The target is a chalcone isomerase domain-containing protein from Acinetobacter, possibly a single domain of it. Here is its sequence: MATAFQKIAISTALVMGCSFCPWAQAQSLNQCGNGPLMVGQKQVGMASYFAQNCSQFWEKQNIQMDFSYTQNIPEWAFKRAATHLLKRNVKDAKIHALFNPITDLYRPVRSGDLYRLKYNHATQTLSLSLNQQGLGQLKHPLAQQYFNIWLGPQPFSAKLKQQLLN

We start from this 89-residue minibinder: NIEEELKKLVKRIQELLKSGDEVDEDVAKKLFKEFEKLFDKIFKNGIPLSSSISSLLKKNAESIADLADYADDDNPEFELIFIILFYSN

Here is the predicted structure of the unmutated complex.
Amino acid sequence: MATAFQKIAISTALVMGCSFCPWAQAQSLNQCGNGPLMVGQKQVGMASYFAQNCSQFWEKQNIQMDFSYTQNIPEWAFKRAATHLLKRNVKDAKIHALFNPITDLYRPVRSGDLYRLKYNHATQTLSLSLNQQGLGQLKHPLAQQYFNIWLGPQPFSAKLKQQLLN
Amino acid sequence: NIEEELKKLVKRIQELLKSGDEVDEDVAKKLFKEFEKLFDKIFKNGIPLSSSISSLLKKNAESIADLADYADDDNPEFELIFIILFYSN
């Protein structure tokens, strides 16, 4: 009696153990695409897009964008661009002020800077870092809408959006 | 001379914004449209600018952006400002 159940239980446990492999539960991100940040014919950096699943809508998962800059950009110019692009892509004016805490964290961009925007879908938290140092976070059900700047219907660059979403 | 026209426009922008808190929106919109039209001609035709003019534009880029806030059109003001910042560099 016990020996037959032990054989079945051992076989079942091994199958169940493989079914719970950590990789299936991982929150790791895959690089889905990248492209140059262009102003006219001048390249000012590179952007890279990461997601849990590159074939799924960015609105439905954990995502990340990295921005490697190769030019200096004044803080006022960067913040104006972010504000304009949010207004263009997000129609509800009440949401625009929601993003001020993130937009105001940006520093004067210097050549060699790496900015990272990361969204945790489970916690609804958008975080900004500069050169791997956290600058701040925004926890809100609508925080992911900040990515409309690059991935929205009227993005920074339609060509870049295609390169990011590949 | 396109560079002299640019100098005159930038000077008019400086004078308009220097006049205090009350800026006539119609005058500001008109002046921005004049600047936008002239700079678009320079950019689209690849017209080189002297270093002195490029420096003048960079120094006044924020004032030009402030003037652009009065413009009511779909043109992305940020793209123009970024082009001004990087056109000669």
């Amino acid at each position: 009696m016990a020996t037959a159940f032990q054989k079945i239980a051992i076989s079942t446990a091994l199958v169940m153990g493989c079914s719970f492999c950590p990789w299936a539960q991982a929150q790791s991100l895959n690089q889905c695409g990248n492209g140059p940040l262009m102003v006219g014919q001048k390249q000012v950096g590179m952007a890279s897009y990461f997601a849990q699943n590159c074939s799924q809508f960015w609105e439905k998962q954990n995502i990340q964008m990295d921005f490697s800059y190769t030019q200096n950009i004044p803080e006022w110019a960067f913040k104006r661009a972010a504000t304009h692009l949010l207004k263009r892509n997000v129609k509800d004016a009440k949401i625009h002020a929601l993003f001020n805490p993130i937009t105001d964290l940006y520093r004067p961009v210097r050549s060699g800077d790496l900015y990272r925007l990361k969204y945790n879908h489970a916690t609804q938290t958008l975080s900004l870092s500069l050169n791997q140092q956290g600058l701040g976070q925004l926890k809100h059900p609508l925080a992911q809408q900040y990515f409309n700047i690059w991935l929205g219907p009227q993005p920074f660059s339609a060509k870049l959006k295609q390169q990011l979403l590949n | 001379n396109i560079e002299e026209e640019l100098k005159k426009l930038v000077k008019r922008i400086q004078e308009l914004l220097k006049s205090g808190d009350e800026v006539d929106e119609d005058v500001a919109k008109k002046l921005f449209k004049e600047f936008e039209k002239l700079f678009d001609k320079i950019f689209k035709n690849g017209i080189p600018l002297s270093s002195s003019i490029s420096s003048l534009l960079k120094k006044n880029a924020e004032s030009i952006a402030d003037l652009a806030d009065y413009a009511d059109d779909d043109n992305p003001e940020f793209e123009l400002i970024f082009i001004i910042l990087f056109y000669s560099n």

The site has a helical face, carrying target W76, A77, R80, A81, H84 and L85, beside a patch of strands and loops that includes target V39, K42, V44 and Q71 through P74. The binder meets it with helix 3, helix 4 and the loop between them. Every structure and outcome we discuss is computed, with nothing measured.

## Step 1: F39Y+F82Y

Binder F39, in helix 2, has no lasting contact with the target, while F82, in helix 4, rests against target V39, I73, A77 and A81. Making both tyrosine is inferior by the score. The variant cannot be placed reliably, so we can only suspect that a hydroxyl at 82 is awkward in this setting.

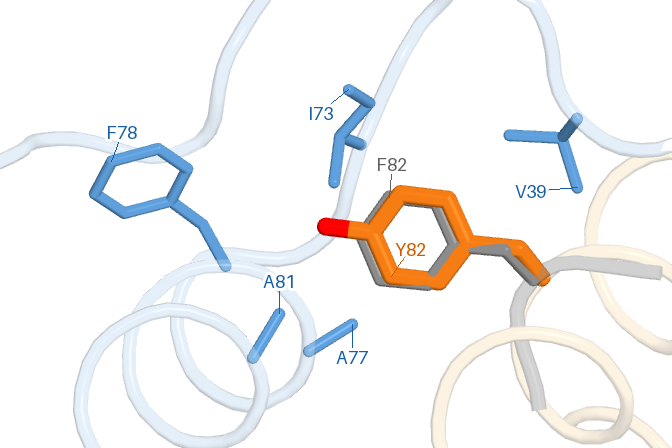
F82Y near target V39, I73, A77 and A81, with the old side chain gray, the new one orange and target residues blue. Dashes in these pictures mark polar contacts in a single prediction; the text counts only contacts that most of the models share.

## Step 2: A65Y+E77W

Binder A65, in helix 3, lies against target W76 and R80; the binder's loop residue E77 has no regular partner. These edits are expected to reduce affinity. No dependable binding mode emerges, perhaps because tyrosine needs more room than the alanine site offers.

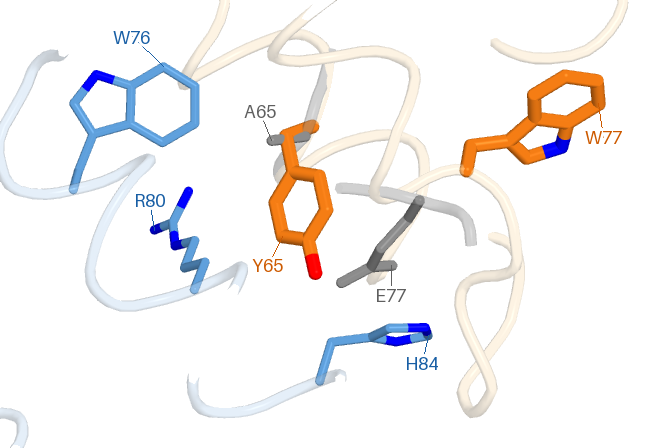
A65Y+E77W with target W76, R80 and H84.

## Step 3: I81L+F86L

In binder helix 4, I81 touches target W76, and F86 spans target K42, V44, Q71, N72 and I73. The two leucines are far inferior by the score. Placement is uncertain, but both edits stay hydrophobic, which suggests that shape matters too.

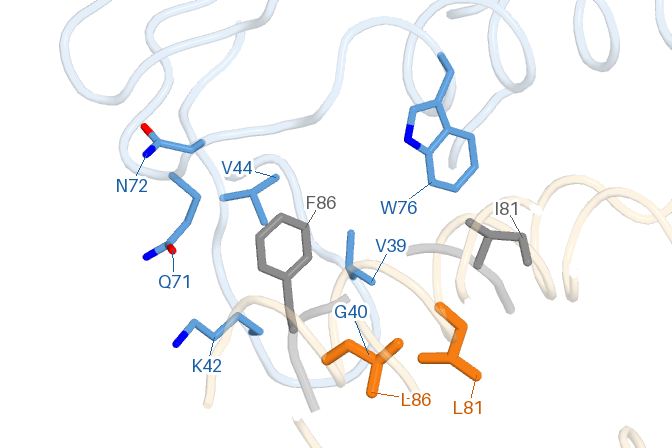
I81L+F86L overlaid on the earlier pose, near target K42, V44 and W76.

## Step 4: F39Y+I83L

Binder F39 is outside the interface, and I83, in helix 4, only grazes target V39. This pair is expected to enhance affinity and gives us the best design so far. L83 now sits against target V39, while binder Y39 remains unengaged. Leucine branches farther from the backbone and may reach the valine more easily, though neither edit is tested alone.

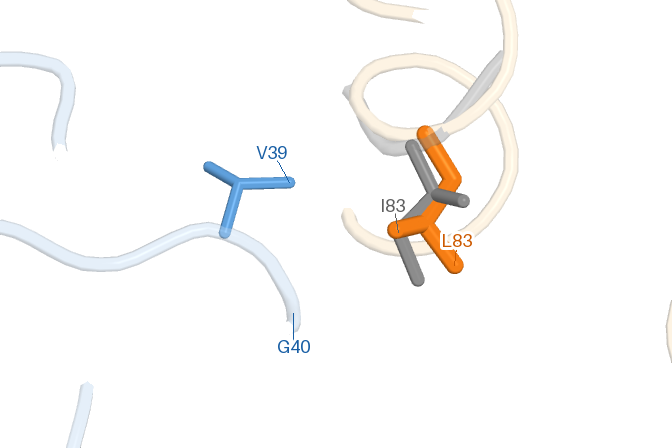
I83L beside target V39 and G40.

## Step 5: E62K+F82P

Binder E62, in helix 3, leans on target W76, and F82 still covers target V39, I73, A77 and A81. By the score, the variant is inferior. The binder docks differently, with K62 and P82 both against target W76. Proline probably cannot fill the hydrophobic space the aromatic ring leaves.

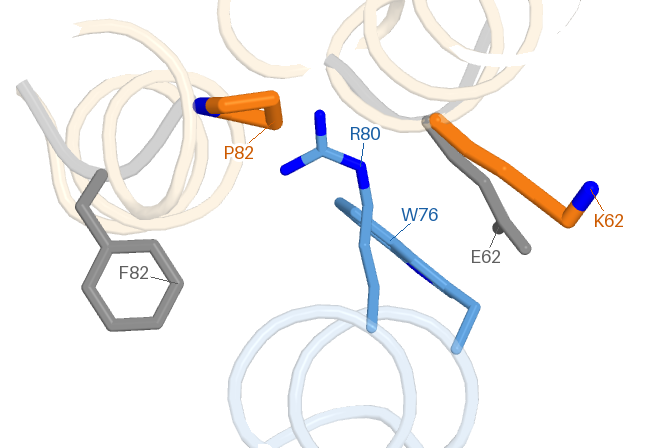
E62K+F82P near target W76 and R80, with the old binder overlaid on the new pose.

## Step 6: E62K+E77D

Again we change binder E62, beside target W76, now along with E77, which just brushes target H84. The result is superior by the score, and both edits carry forward. K62 keeps the tryptophan contact, and D77 forms a backbone hydrogen bond to target R80. That bond may outweigh two losses: binder D66's salt bridge to target R80 and binder L85's contact with target W76.

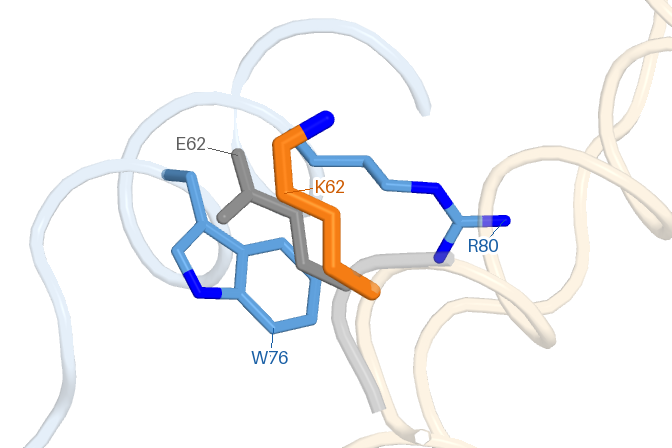
E62K with target W76 and R80.

## Step 7: F82Y+N89Q

Binder F82 contacts target V39, I73, A77 and A81, while N89, at the binder's tip, has no settled partner. We expect this combination to reduce affinity. Yet Y82 keeps those neighbors and adds a hydrogen bond to the backbone of target A77, and Q89 skims target K42. The contacts leave the result unexplained.

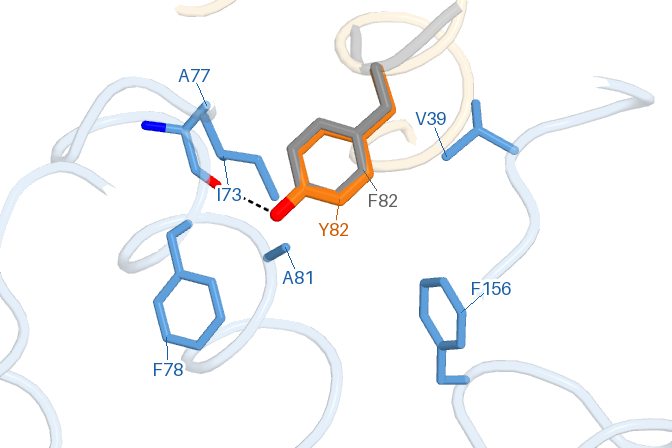
F82Y among target V39, I73, A77 and A81.

## Step 8: E25K+K62E

Binder E25, in helix 2, is off the interface, and K62, against target W76, returns to glutamate. Superior by the score, this becomes the best design so far. K25 finds no partner, E62 stays on target W76, and binder L85 regains that tryptophan. Both charges at 62 have now featured in an improvement, so the side chain's carbon stem may matter more than its charge.

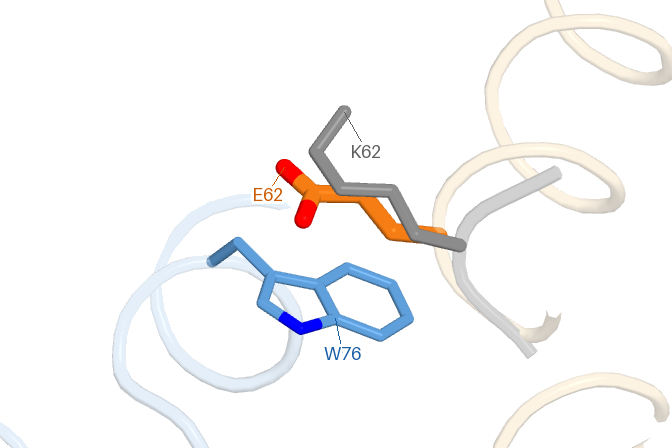
K62E beside target W76.

## Step 9: S52D+N89Q

Neither binder S52, in helix 3, nor N89 consistently reaches the target. Changing them proves inferior by the score. The new residues make no stable contact either, so the interface offers no explanation.

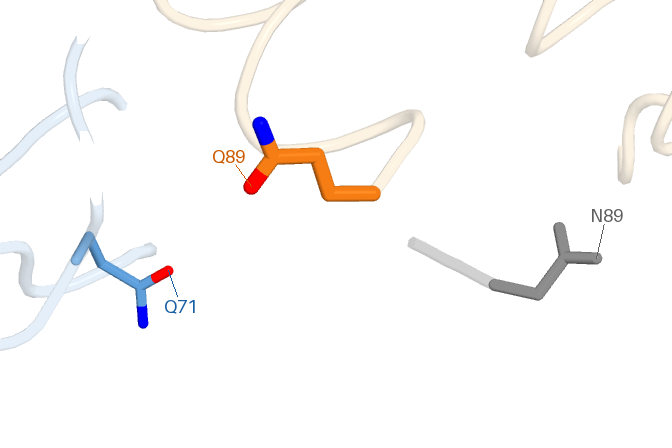
N89Q and target Q71, with the old binder overlaid on the new pose.

## Step 10: F82Y+N89Q

This pair returns on the step 8 design, where binder F82 still meets target V39, I73, A77 and A81, and N89 is free. Here it is expected to reduce affinity sharply. There is no trustworthy pose to inspect, but the larger setback suggests that the surrounding sequence matters.

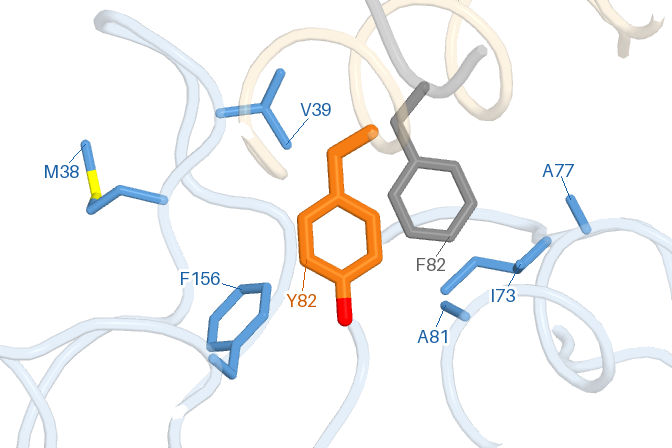
F82Y with target V39, I73, A77 and A81.

## Step 11: I81P+F82Y

Now two binder neighbors change: I81, against target W76, and F82, against target V39, I73, A77 and A81. Together they are expected to enhance affinity, and both are kept.

P81 only grazes target R80. Y82 lies against target A77 and A81 and hydrogen bonds to their backbone. Binder F78 gains a backbone hydrogen bond to target R80 while leaving target F156, and binder F86 leaves target K42. Proline restricts the backbone, and near the start of helix 4 it may settle the loop and tyrosine into better bonding geometry. We cannot credit it alone, since the edits arrive together.

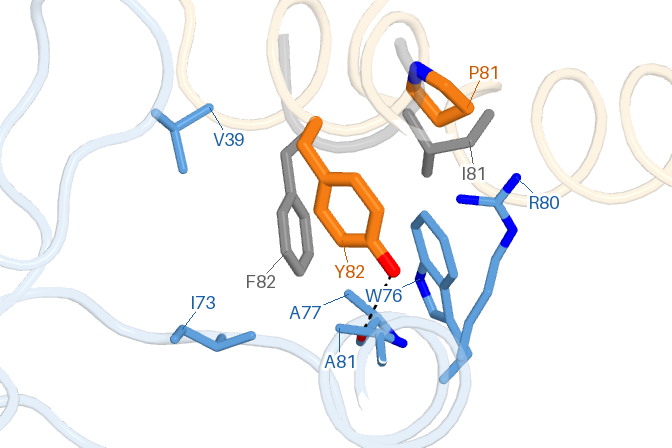
I81P+F82Y with target W76, A77, R80 and A81.

## Step 12: A61Y+E62I

Binder A61 and E62 both meet target W76 from helix 3. Their replacements are far inferior by the score, and the binder finds no convincing position. A large ring beside a branched side chain may crowd the tryptophan.

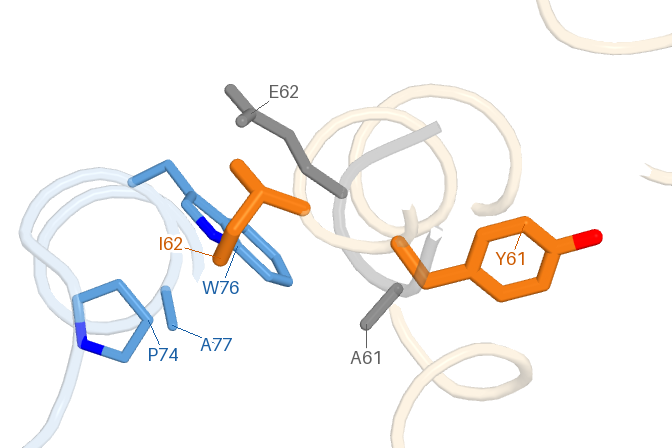
A61Y+E62I overlaid on the earlier pose, near target P74, W76 and A77.

## Step 13: F78V+L83K

From the binder's loop, F78 covers target A81, H84 and L85 and makes its backbone bond to target R80. Binder L83 touches target V39. The edits are expected to reduce affinity greatly. V78 retains only target H84, and K83 hardly reaches target V39, although binder Y82 picks up that valine. Lost hydrophobic contact at both positions is the likely cost.

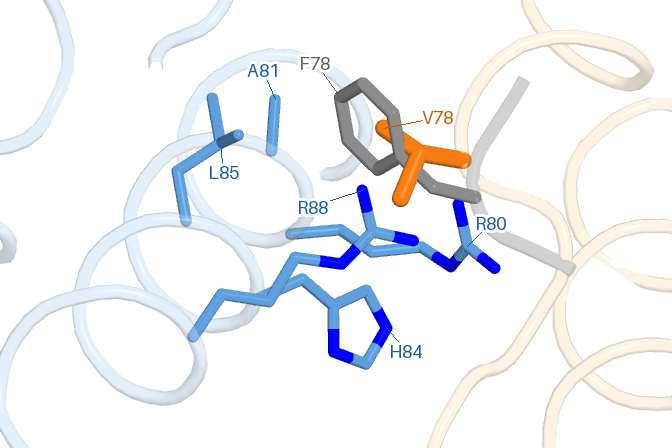
F78V facing target R80, A81, H84 and L85.

## Step 14: A61L+L85Y

Binder A61 touches target W76, and binder L85, in helix 4, touches target P74 and W76. Enlarging both gives a design that is much inferior by the score. L61 keeps the tryptophan, but Y85 holds only target P74. Binder E62 and A65 also lose target W76, and binder F78 loses its bond to target R80.

The extra bulk may pry helix 3 away. New contacts, from binder N75 to target R88 and binder E79 to target V39 and G40, apparently fail to compensate.

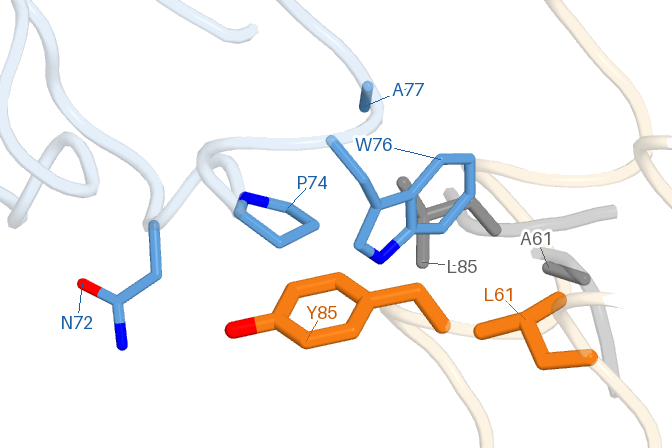
A61L+L85Y around target P74 and W76.

## Step 15: A61F+F78I

Binder A61 sits by target W76, while binder F78 engages target R80, A81, H84 and L85. Affinity is expected to be strongly reduced. Without a reliable pose, we can only infer crowding at 61, poorer coverage at 78, or both.

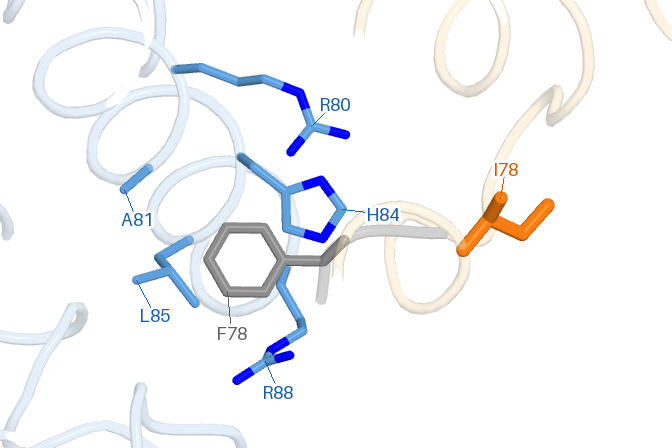
F78I overlaid on the earlier pose, near target R80, A81, H84 and L85.

## Step 16: P81D+F86V

Binder P81 lightly touches target R80, and F86 now rests on target V39, V44 and I73. By the score, this variant is far inferior, and its docking is unresolved. Valine may be too short to span that hydrophobic patch, and the proline's constraint is gone too.

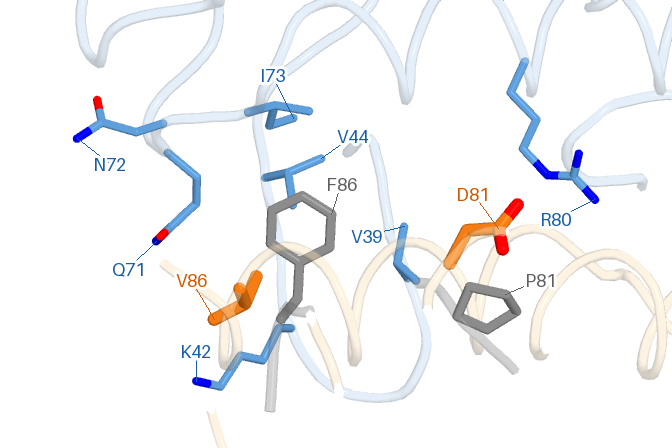
P81D+F86V with target V39, V44, I73 and R80.

## Step 17: E62M+F86M

Methionine replaces binder E62, on target W76, and F86, on target V39, V44 and I73. This is expected to reduce affinity substantially. No clear arrangement is predicted; a flexible chain may be a poor substitute for the flat ring at 86, though the edit at 62 could contribute.

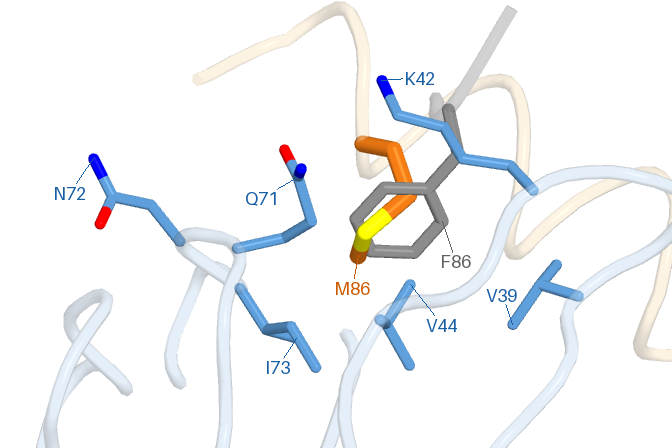
F86M beside target V39, V44 and I73.

## Step 18: P81E+F86H

We return to binder P81, at the fringe of target R80, and F86, over target V39, V44 and I73. The pair comes out far inferior by the score, with no credible placement. Histidine keeps a ring but may be too small and polar for this patch, and removing the proline may add to the cost.

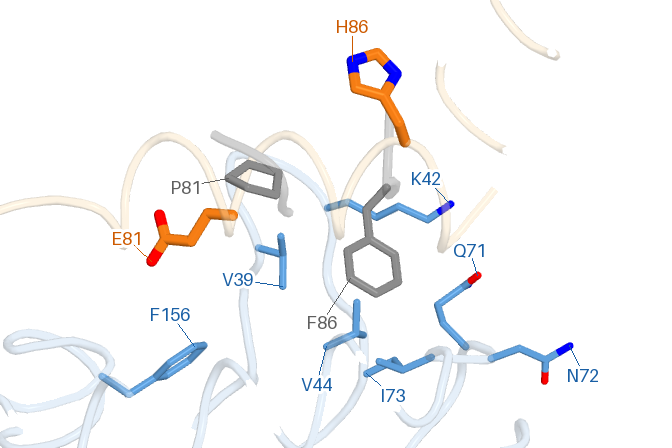
P81E+F86H with target V39, V44 and I73.

## What this target wants

The overall best is the step 11 design, which is far superior to the start by the score and has a confidently predicted interface. It carries E25K+F39Y+E77D+I81P+F82Y+I83L: NIEEELKKLVKRIQELLKSGDEVDKDVAKKLFKEFEKLYDKIFKNGIPLSSSISSLLKKNAESIADLADYADDDNPDFELPYLILFYSN

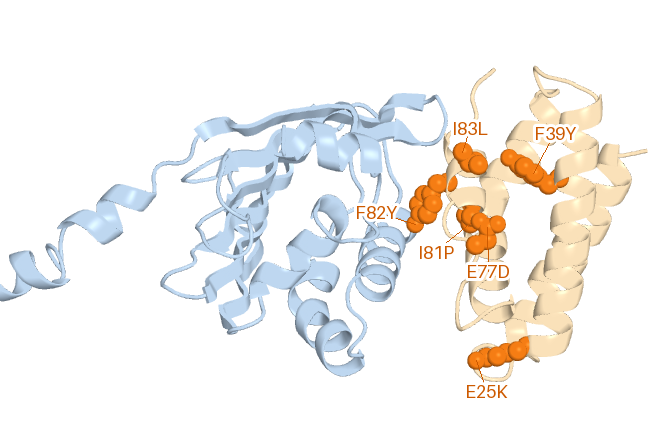
The whole final complex, with the target pale blue, the binder pale orange and side chains that differ from the start as orange spheres.

The predictions favor aromatic side chains at binder positions 78, 82 and 86. F78 covers target A81, H84 and L85, and F86 covers target V39, V44 and I73. Between them, Y82 bonds to the target helix's backbone, although tyrosine is favored only in the design that also has P81. Leucines complete this surface, with binder L83 on target V39 and binder L85 on target P74 and W76.

Around target W76, the models prefer small alanines at binder 61 and 65, and accept glutamate or lysine at 62. Target R80 takes a salt bridge from binder D69 and backbone hydrogen bonds from binder D77 and F78. At the edges, binder P76 meets target H84, and binder S88 hydrogen bonds to target K42.

The edits all come in pairs, so lessons about single positions remain inferences. Still, the predictions argue against bulk at binder 61, 65 or 85, against charge at 81 or 83, and against giving up the aromatic ring at 82 or the phenylalanines at 78 and 86.